# Fitting a helical minibinder to a Sel1-repeat protein

The surface covered by the binder lay near the C-terminal end of the target sequence, where a short polar loop joined two helices. One helix offered a valine among charged side chains, and the other presented a face rich in alanine. The target was a Sel1-repeat containing protein from Chondrus crispus, possibly a single domain of it, and the binder was an 80-residue miniprotein. All structures and binding outcomes here were computed, and none was measured.

Target sequence: MVNLGNLLKQGGEGVERDAVRAVALYDRAMAEGNSGNATCNLAMMLRDGAEGVERNAVRAVELFEMDIKERKQSKSMVCLGNMMRDGADGVARDTDRAIQLYEMAVEKDNNAEAVAQLAALQRDRSDGSTRDEGE

Starting binder sequence: SERMRIKVGLGAKILDAVGDDHDLGARIMTELAALLQGMKTGDKAGTEAAADALKAFKASTDNPKLKEALRLVLEYKDNN

Computed backbone of the complex, before any changes:
């Protein structure tokens, strides 16, 4: 099910993409105390940036952490794990934390992307290759 | 943990076998995850549906590494 914020984020079905309005709708949902997916979706938009929406990796991290704490969502664990794996402006790379987050997502619901990320890390070590962390 | 290491190991064998075929890799990893989750929650119907999908992948490929990886996944299901 796609809510109005998600439709404005992606565009389609006769609705022009409008990232600024999508952010406003996500902010409103969070302010009303029943955010649903809005916290995770806002975090992804701030992580990536969009037209009219400045990238803010620090705020994205805070929102993913909030969603993990409040909803224990494995999607947010994986997204935050990816940010810790890669680093971002204002967010230091932290591979150990990324691994912990992927493990949490596997423990929560065997999240497919989390298994894949851990598997990729194990495959690199088993092949004797040095993993490039993407400084 | 031992269970985490086994799950990750099974995933690693799949990824090694599919190589750059990222779409196939993603599809198979989705079914592995569904299998593991069904086993964890006791969802027998969901477990068998995921197992059937994995068997179909195994039957449809002539890649021997992928056949072996899928055999190991199905063996894990049978032993757990």
């Amino acid at each position: 099910m796609v809510n109005l914020g998600n439709l404005l984020k992606q565009g389609g079905e006769g609705v022009e993409r409008d990232a600024v309005r999508a952010v406003a709708l996500y902010d409103r949902a969070m302010a009303e105390g029943n955010s649903g997916n809005a916290t995770c979706n806002l975090a992804m938009m701030l992580r990536d940036g969009a037209e009219g929406v400045e990238r803010n990796a620090v705020r994205a991290v805070e929102l993913f952490e909030m969603d993990i704490k409040e909803r224990k969502q494995s999607k947010s664990m994986v997204c935050l794990g990816n940010m810790m794996r890669d680093g971002a402006d204002g967010v230091a790379r932290d591979t150990d934390r990324a691994i912990q987050l992927y493990e949490m997502a596997v423990e929560k619901d065997n999240n497919a992307e989390a298994v894949a990320q851990l598997a990729a890390l194990q495959r690199d070590r088993s092949d004797g290759s040095t993993r490039d962390e993407g400084e | 943990s031992e269970r985490m290491r086994i799950k990750v190991g099974l995933g690693a064998k799949i990824l090694d076998a599919v190589g750059d075929d990222h779409d196939l890799g993603a599809r198979i990893m989705t079914e592995l995850a569904a299998l593991l989750q069904g086993m964890k929650t006791g969802d027998k119907a969901g477990t068998e549906a995921a197992a059937d999908a994995l068997k179909a992948f195994k039957a449809s490929t002539d890649n021997p590494k992928l056949k072996e990886a899928l055999r190991l996944v199905l063996e894990y299901k049978d032993n757990n």

On the binder's first helix, M4 lay against target E103, V106 and E107, and K7 hydrogen-bonded to target N110 in the loop. Binder V8, A12 and L15 continued along the target's alanine-rich helix. From the binder's second helix, M29 and A33 met that same helix, while L36, Q37 and K40 gathered around the loop.

Each variant was built on the incumbent, the best design up to that point, and compared with it.

## Q37R

Replacing Q37 in the binder's second helix with arginine gave a far poorer predicted binder. The glutamine had rested against target D109 and hydrogen-bonded to target N110, whereas the variant could not be placed reliably on the target. Arginine might seem a natural partner for the aspartate, but it is longer than glutamine and its side chain cannot accept a hydrogen bond. The fit of the amide may have mattered more than complementary charge.

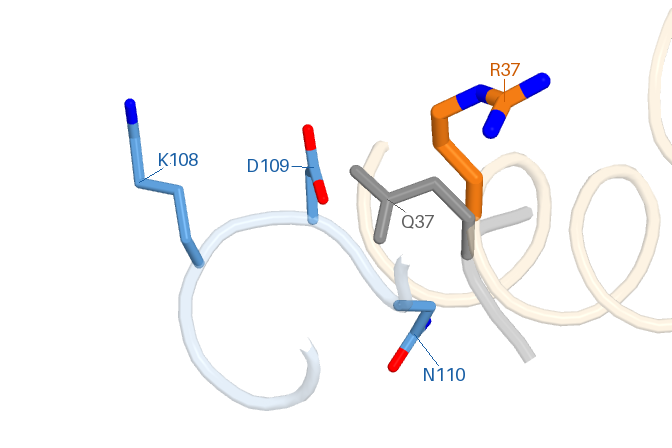
Q37R beside target K108, D109 and N110, with the old side chain in gray, the new one in orange and target residues in blue. In every panel, a dashed line is a polar contact in that particular model; a bond that most other predictions lack is treated as absent in the text.

## R5E and L36A

The variant combining R5E in the first helix with L36A in the second ranked far worse than the starting design. Binder R5 had made no consistent contact with the target, while L36 had leaned on target N110. No dependable model of the new complex emerged. Trimming the leucine could have removed support at the loop, although the charge reversal at position 5 may also have contributed.

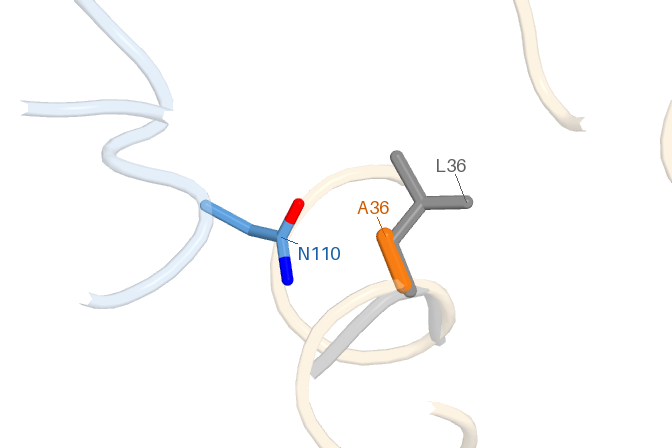
L36A near target N110, with the variant superimposed on the earlier design's pose.

## M4A and A33M

Predicted affinity was much lower with M4A and A33M, and the starting design remained the incumbent. Binder M4 had stretched across target E103, V106 and E107, and A33 had sat against target A112. With the variant's placement uncertain, two explanations stayed open: alanine may have left the first patch uncovered, or methionine may have crowded a spot where the helices approached closely.

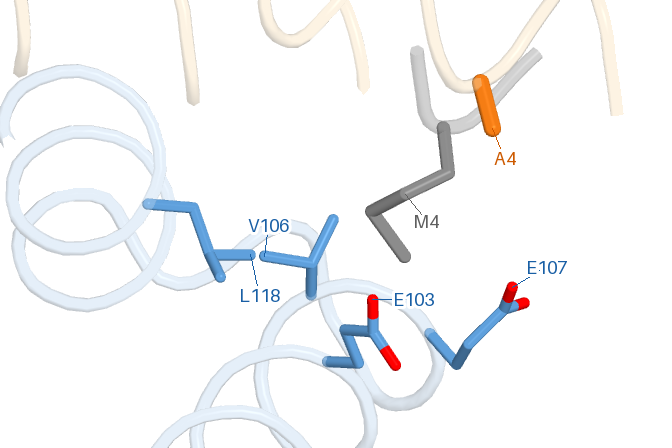
M4A overlaid on the earlier design's pose, beside target E103, V106, E107 and L118.

## K7I and G9Y

Together, K7I and G9Y in the first helix left the ranking essentially unchanged and were not kept. Isoleucine gave up the lysine's hydrogen bond to target N110 and settled against target V115. Tyrosine grazed target Q122 from a position with no stable contact before, and binder L15 picked up target A120. The added packing may have offset the lost hydrogen bond, which was dispensable at least in this combination.

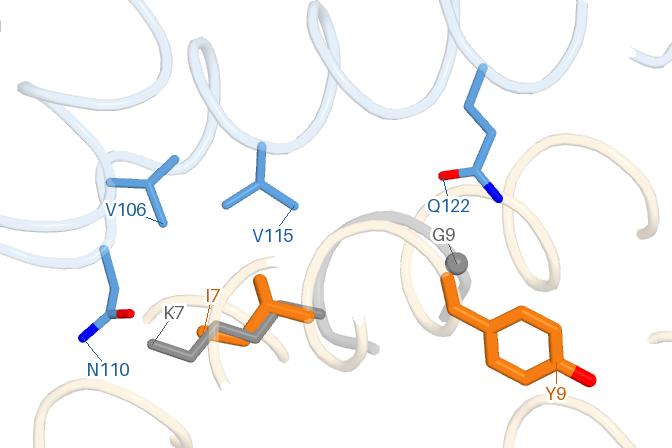
K7I and G9Y with target V106, N110, V115 and Q122.

## M29W

M29W, in the second helix, was computed to be unfavorable. Methionine had covered target V115 and A116. Tryptophan instead lay against target A112 and V115 and hydrogen-bonded to the backbone of N110, while binder A33 lost its contact with A112. The large indole seemed to gain its interactions at a neighbor's expense, so even a new hydrogen bond did not improve the design.

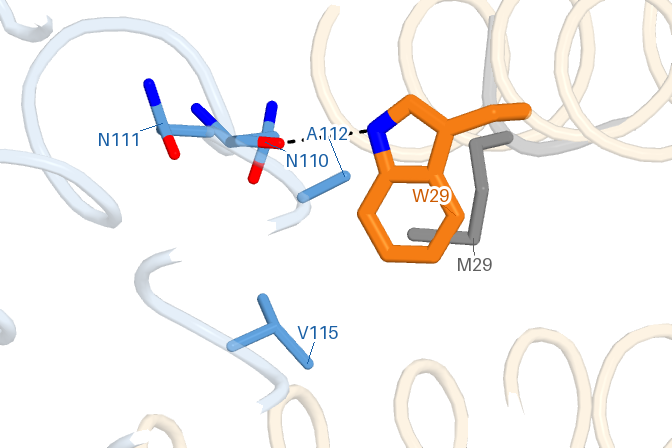
M29W near target N110, N111, A112 and V115, with the old binder superimposed on the new pose.

## G11A and A12V

The adjacent first-helix substitutions G11A and A12V made a better predicted binder, which became the incumbent. Position 11 only brushed target V115 and A119, before and after. At position 12, valine kept the alanine's contact with target A119 and extended to Q122 and R123. Binder L15 traded target A116 for A120 and R123, and binder M29 ceased to pack closely against target V115 and A116.

Valine plausibly helped by reaching the aliphatic portions of those long polar side chains, while replacing glycine with alanine generally steadies a helix. Since the substitutions arrived together, neither could be credited alone.

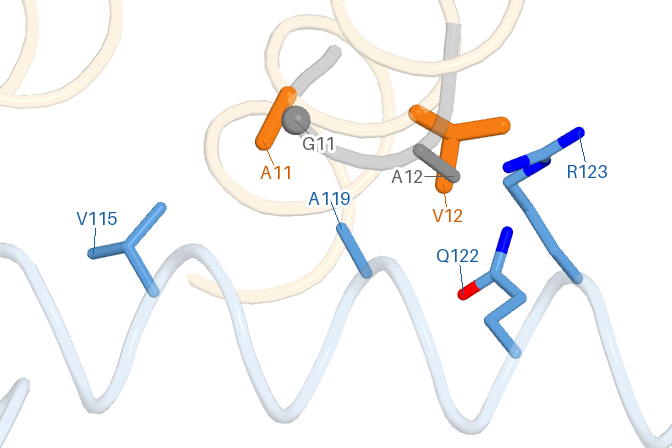
G11A and A12V opposite target V115, A119, Q122 and R123.

## Q37N

Q37N ranked far below the new incumbent. Asparagine still touched target D109 but made no hydrogen bond to N110, and renewed packing of binder M29 against target V115 and A116 did not compensate. The side chain carried the same amide as glutamine on a stem shorter by one methylene. Taken with the arginine result, this suggested that the loop required both the amide and glutamine's reach.

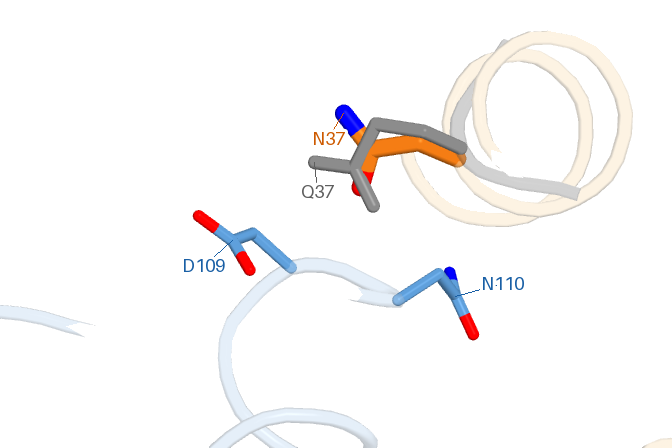
Q37N next to target D109 and N110.

## M4L and L15M

Exchanging methionine and leucine along the first helix, through M4L and L15M, lowered predicted affinity. Binder L4 retained target E103 and V106 but lost E107. M15 met target A119, A120 and R123 just as leucine had, and binder M29 again closed onto target V115 and A116. The shorter reach at position 4 was the more visible defect, though a more flexible side chain at position 15 could also have carried a cost.

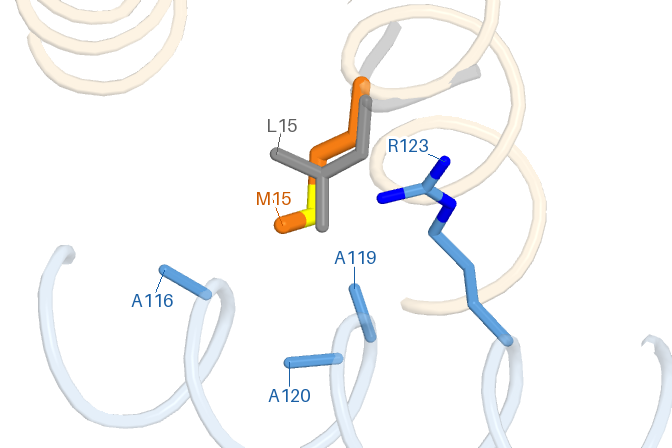
L15M among target A116, A119, A120 and R123.

## D16N

The first-helix substitution D16N was computed to be strongly unfavorable. In the incumbent, binder D16 lay against target R123 and formed a salt bridge with it; with asparagine, the model found no convincing bound arrangement. Because the two side chains are almost the same size, the likeliest cause was the loss of negative charge opposite the arginine.

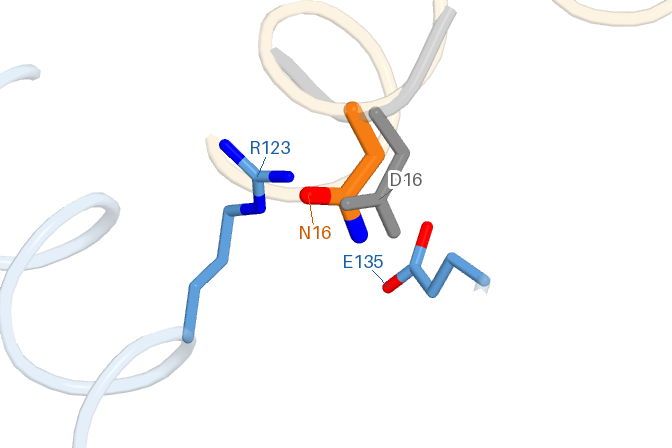
D16N placed on the earlier design's pose, with target R123 and E135.

## M29F

Phenylalanine at binder position 29 produced a much poorer predicted binder. The incumbent's methionine only skimmed target A112 and A116. The ring made fuller contact with A116, but on the other binder helix V8 lost target A119 and V12 lost target R123. As with tryptophan, an aromatic group here appeared to disturb packing elsewhere, perhaps by propping the surfaces apart.

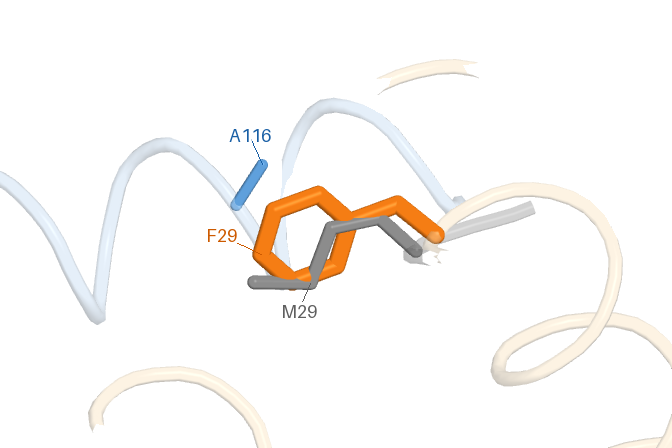
M29F beside target A116.

## M29I

With M29I, predicted affinity was higher, and this variant became the incumbent, carrying G11A and A12V with it. Isoleucine sat against target V115 and A116, where methionine had made only glancing contact with A112 and A116, and no contact was lost elsewhere. A compact, branched side chain probably suited this patch of small hydrophobic residues, being less flexible than methionine and less bulky than either ring.

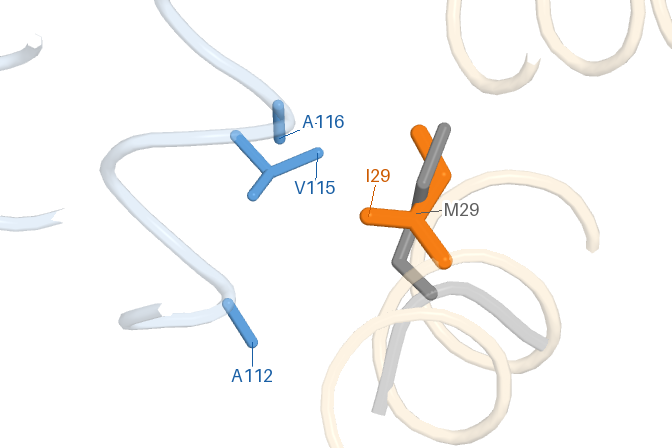
M29I facing target A112, V115 and A116.

## V12Y and Q37S

Pairing V12Y in the first helix with Q37S in the second gave a far worse ranking. Tyrosine lay on target R123 in place of valine's contacts with A119 and Q122. Binder D16 lost its salt bridge to R123, and binder L15 lost target A120 and R123, although I29 gained target A112. At the loop, serine scarcely reached target D109 and N110, and the hydrogen bond was gone. Both ends of the interface had been disturbed, so either substitution could have accounted for much of the decline.

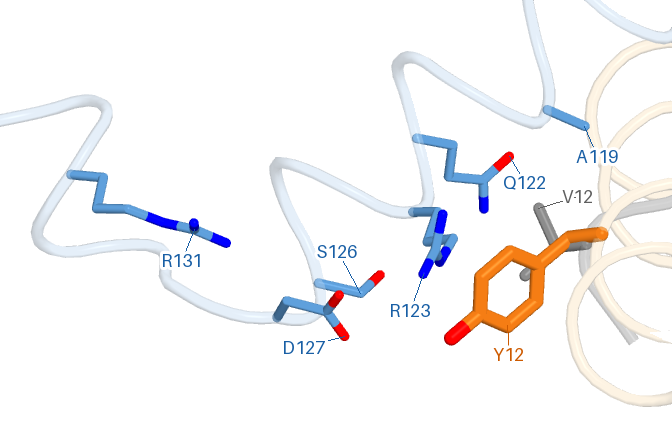
V12Y with target A119, Q122, R123, S126, D127 and R131.

## L36Y

L36Y was computed to be about neutral, so the incumbent kept its leucine. Tyrosine rested against target N110 from the second helix, as leucine had, and found no new partner. This position evidently had room for an aromatic ring, perhaps because either large side chain could cover the asparagine adequately.

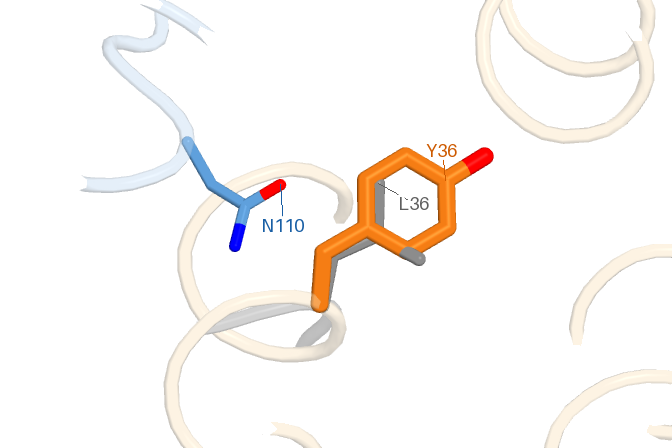
L36Y alongside target N110.

## L36N and K40R

Predicted affinity fell sharply when L36N and K40R were introduced into the second helix. Binder L36 had covered target N110, and K40 had hydrogen-bonded to the backbone of target E107 and K108, at the end of a helix. The variant had no trustworthy bound model. Asparagine offered less nonpolar surface than leucine, and arginine's broad guanidinium might not have fitted where lysine's amine did, but their effects could not be separated.

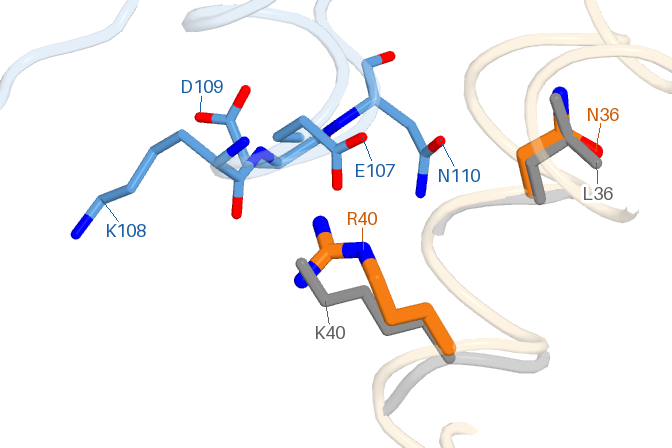
L36N and K40R superimposed on the earlier design's pose, near target E107, K108, D109 and N110.

## V8W and V12Y

The first-helix pair V8W and V12Y yielded a far poorer predicted binder. Binder V8 had fitted against target L118 and A119, and V12 against A119 and Q122. With both enlarged, the binder's position became uncertain. A target alanine lets an opposing helix come close, and large rings on successive turns may have prevented that approach.

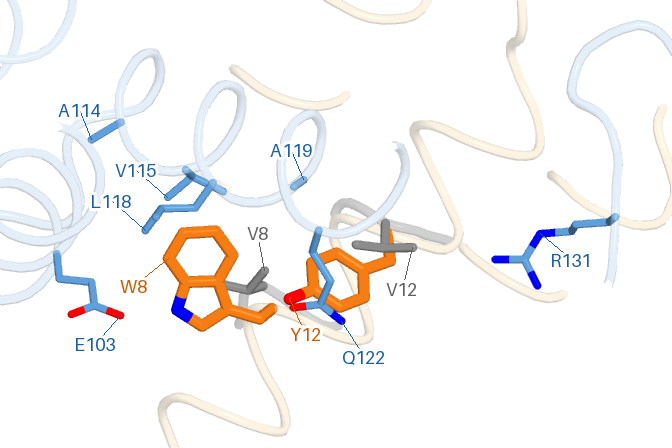
V8W and V12Y overlaid on the earlier design's pose, with target E103, A114, V115, L118, A119, Q122 and R131.

## K7E and L36S

K7E with L36S ranked much worse than the incumbent. Both original residues had engaged target N110, the lysine by a hydrogen bond and the leucine by packing, and the new complex could not be modelled with confidence. Since the lysine had been replaced without net cost in the K7I and G9Y variant, losing its hydrogen bond seemed an incomplete explanation. Glutamate may have been repelled by acidic target residues such as E107 and D109, or serine may have been too small to cover N110.

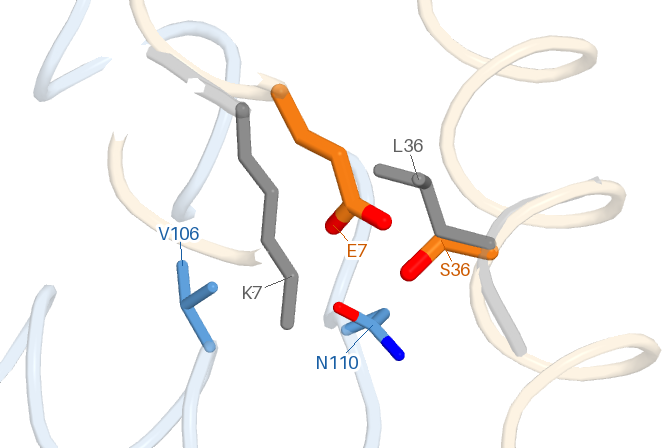
K7E and L36S set on the earlier design's pose, beside target V106 and N110.

## S60Q

S60Q made no appreciable difference to predicted affinity and was not retained. The position lay in the binder's third helix, where neither serine nor glutamine made a lasting contact with the target. The result was consistent with an exchange of polar residues away from the interface.

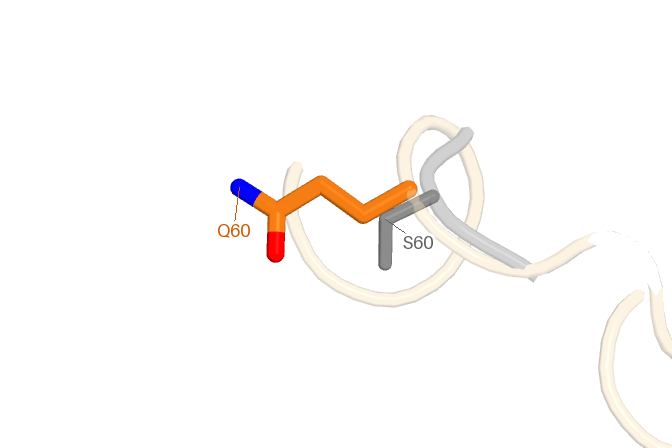
S60Q, with no target residue near enough to be shown.

## The resulting design

The best design overall carried G11A, A12V and M29I. It ranked far better than the starting binder, and its interface was predicted with confidence.

Final binder sequence: SERMRIKVGLAVKILDAVGDDHDLGARIITELAALLQGMKTGDKAGTEAAADALKAFKASTDNPKLKEALRLVLEYKDNN

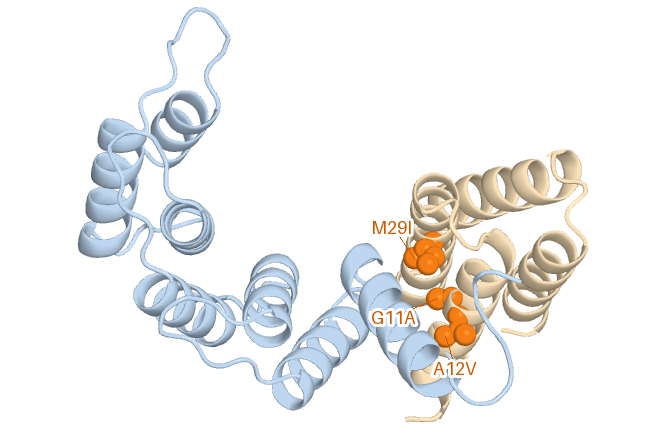
The whole final complex, with the target in pale blue, the binder in pale orange and the side chains that differ from the start as orange spheres.

## What the predictions favored

Against the target's alanine-rich helix, the predictions favored aliphatic side chains of modest size. Binder V8, V12 and L15 surrounded target A119, I29 covered target V115 and A116, and A33 met target A112. The benefit of I29 was seen in isolation, whereas that of V12 was shared with A11. On the neighboring target helix, the long binder M4 spanned E103, V106 and E107; both variants that shortened it fared worse, though each had a second substitution.

Polar contacts flanked this packing. Single substitutions made the clearest case for glutamine at binder position 37, reaching target N110, and for a negative charge at position 16, opposite target R123. The favored arrangement also kept binder K40 on the backbone of target E107 and K108, and a large residue, leucine or tyrosine, at position 36. The hydrogen bond from binder K7 appeared more negotiable.

The changes to avoid were aromatic rings at binder position 29, a longer or shorter replacement for Q37, and neutralizing D16. With less certainty, because they were tested only in pairs, the predictions also disfavored bulk at positions 8, 12 and 33, small residues at 36, arginine at 40 and an acid at 7.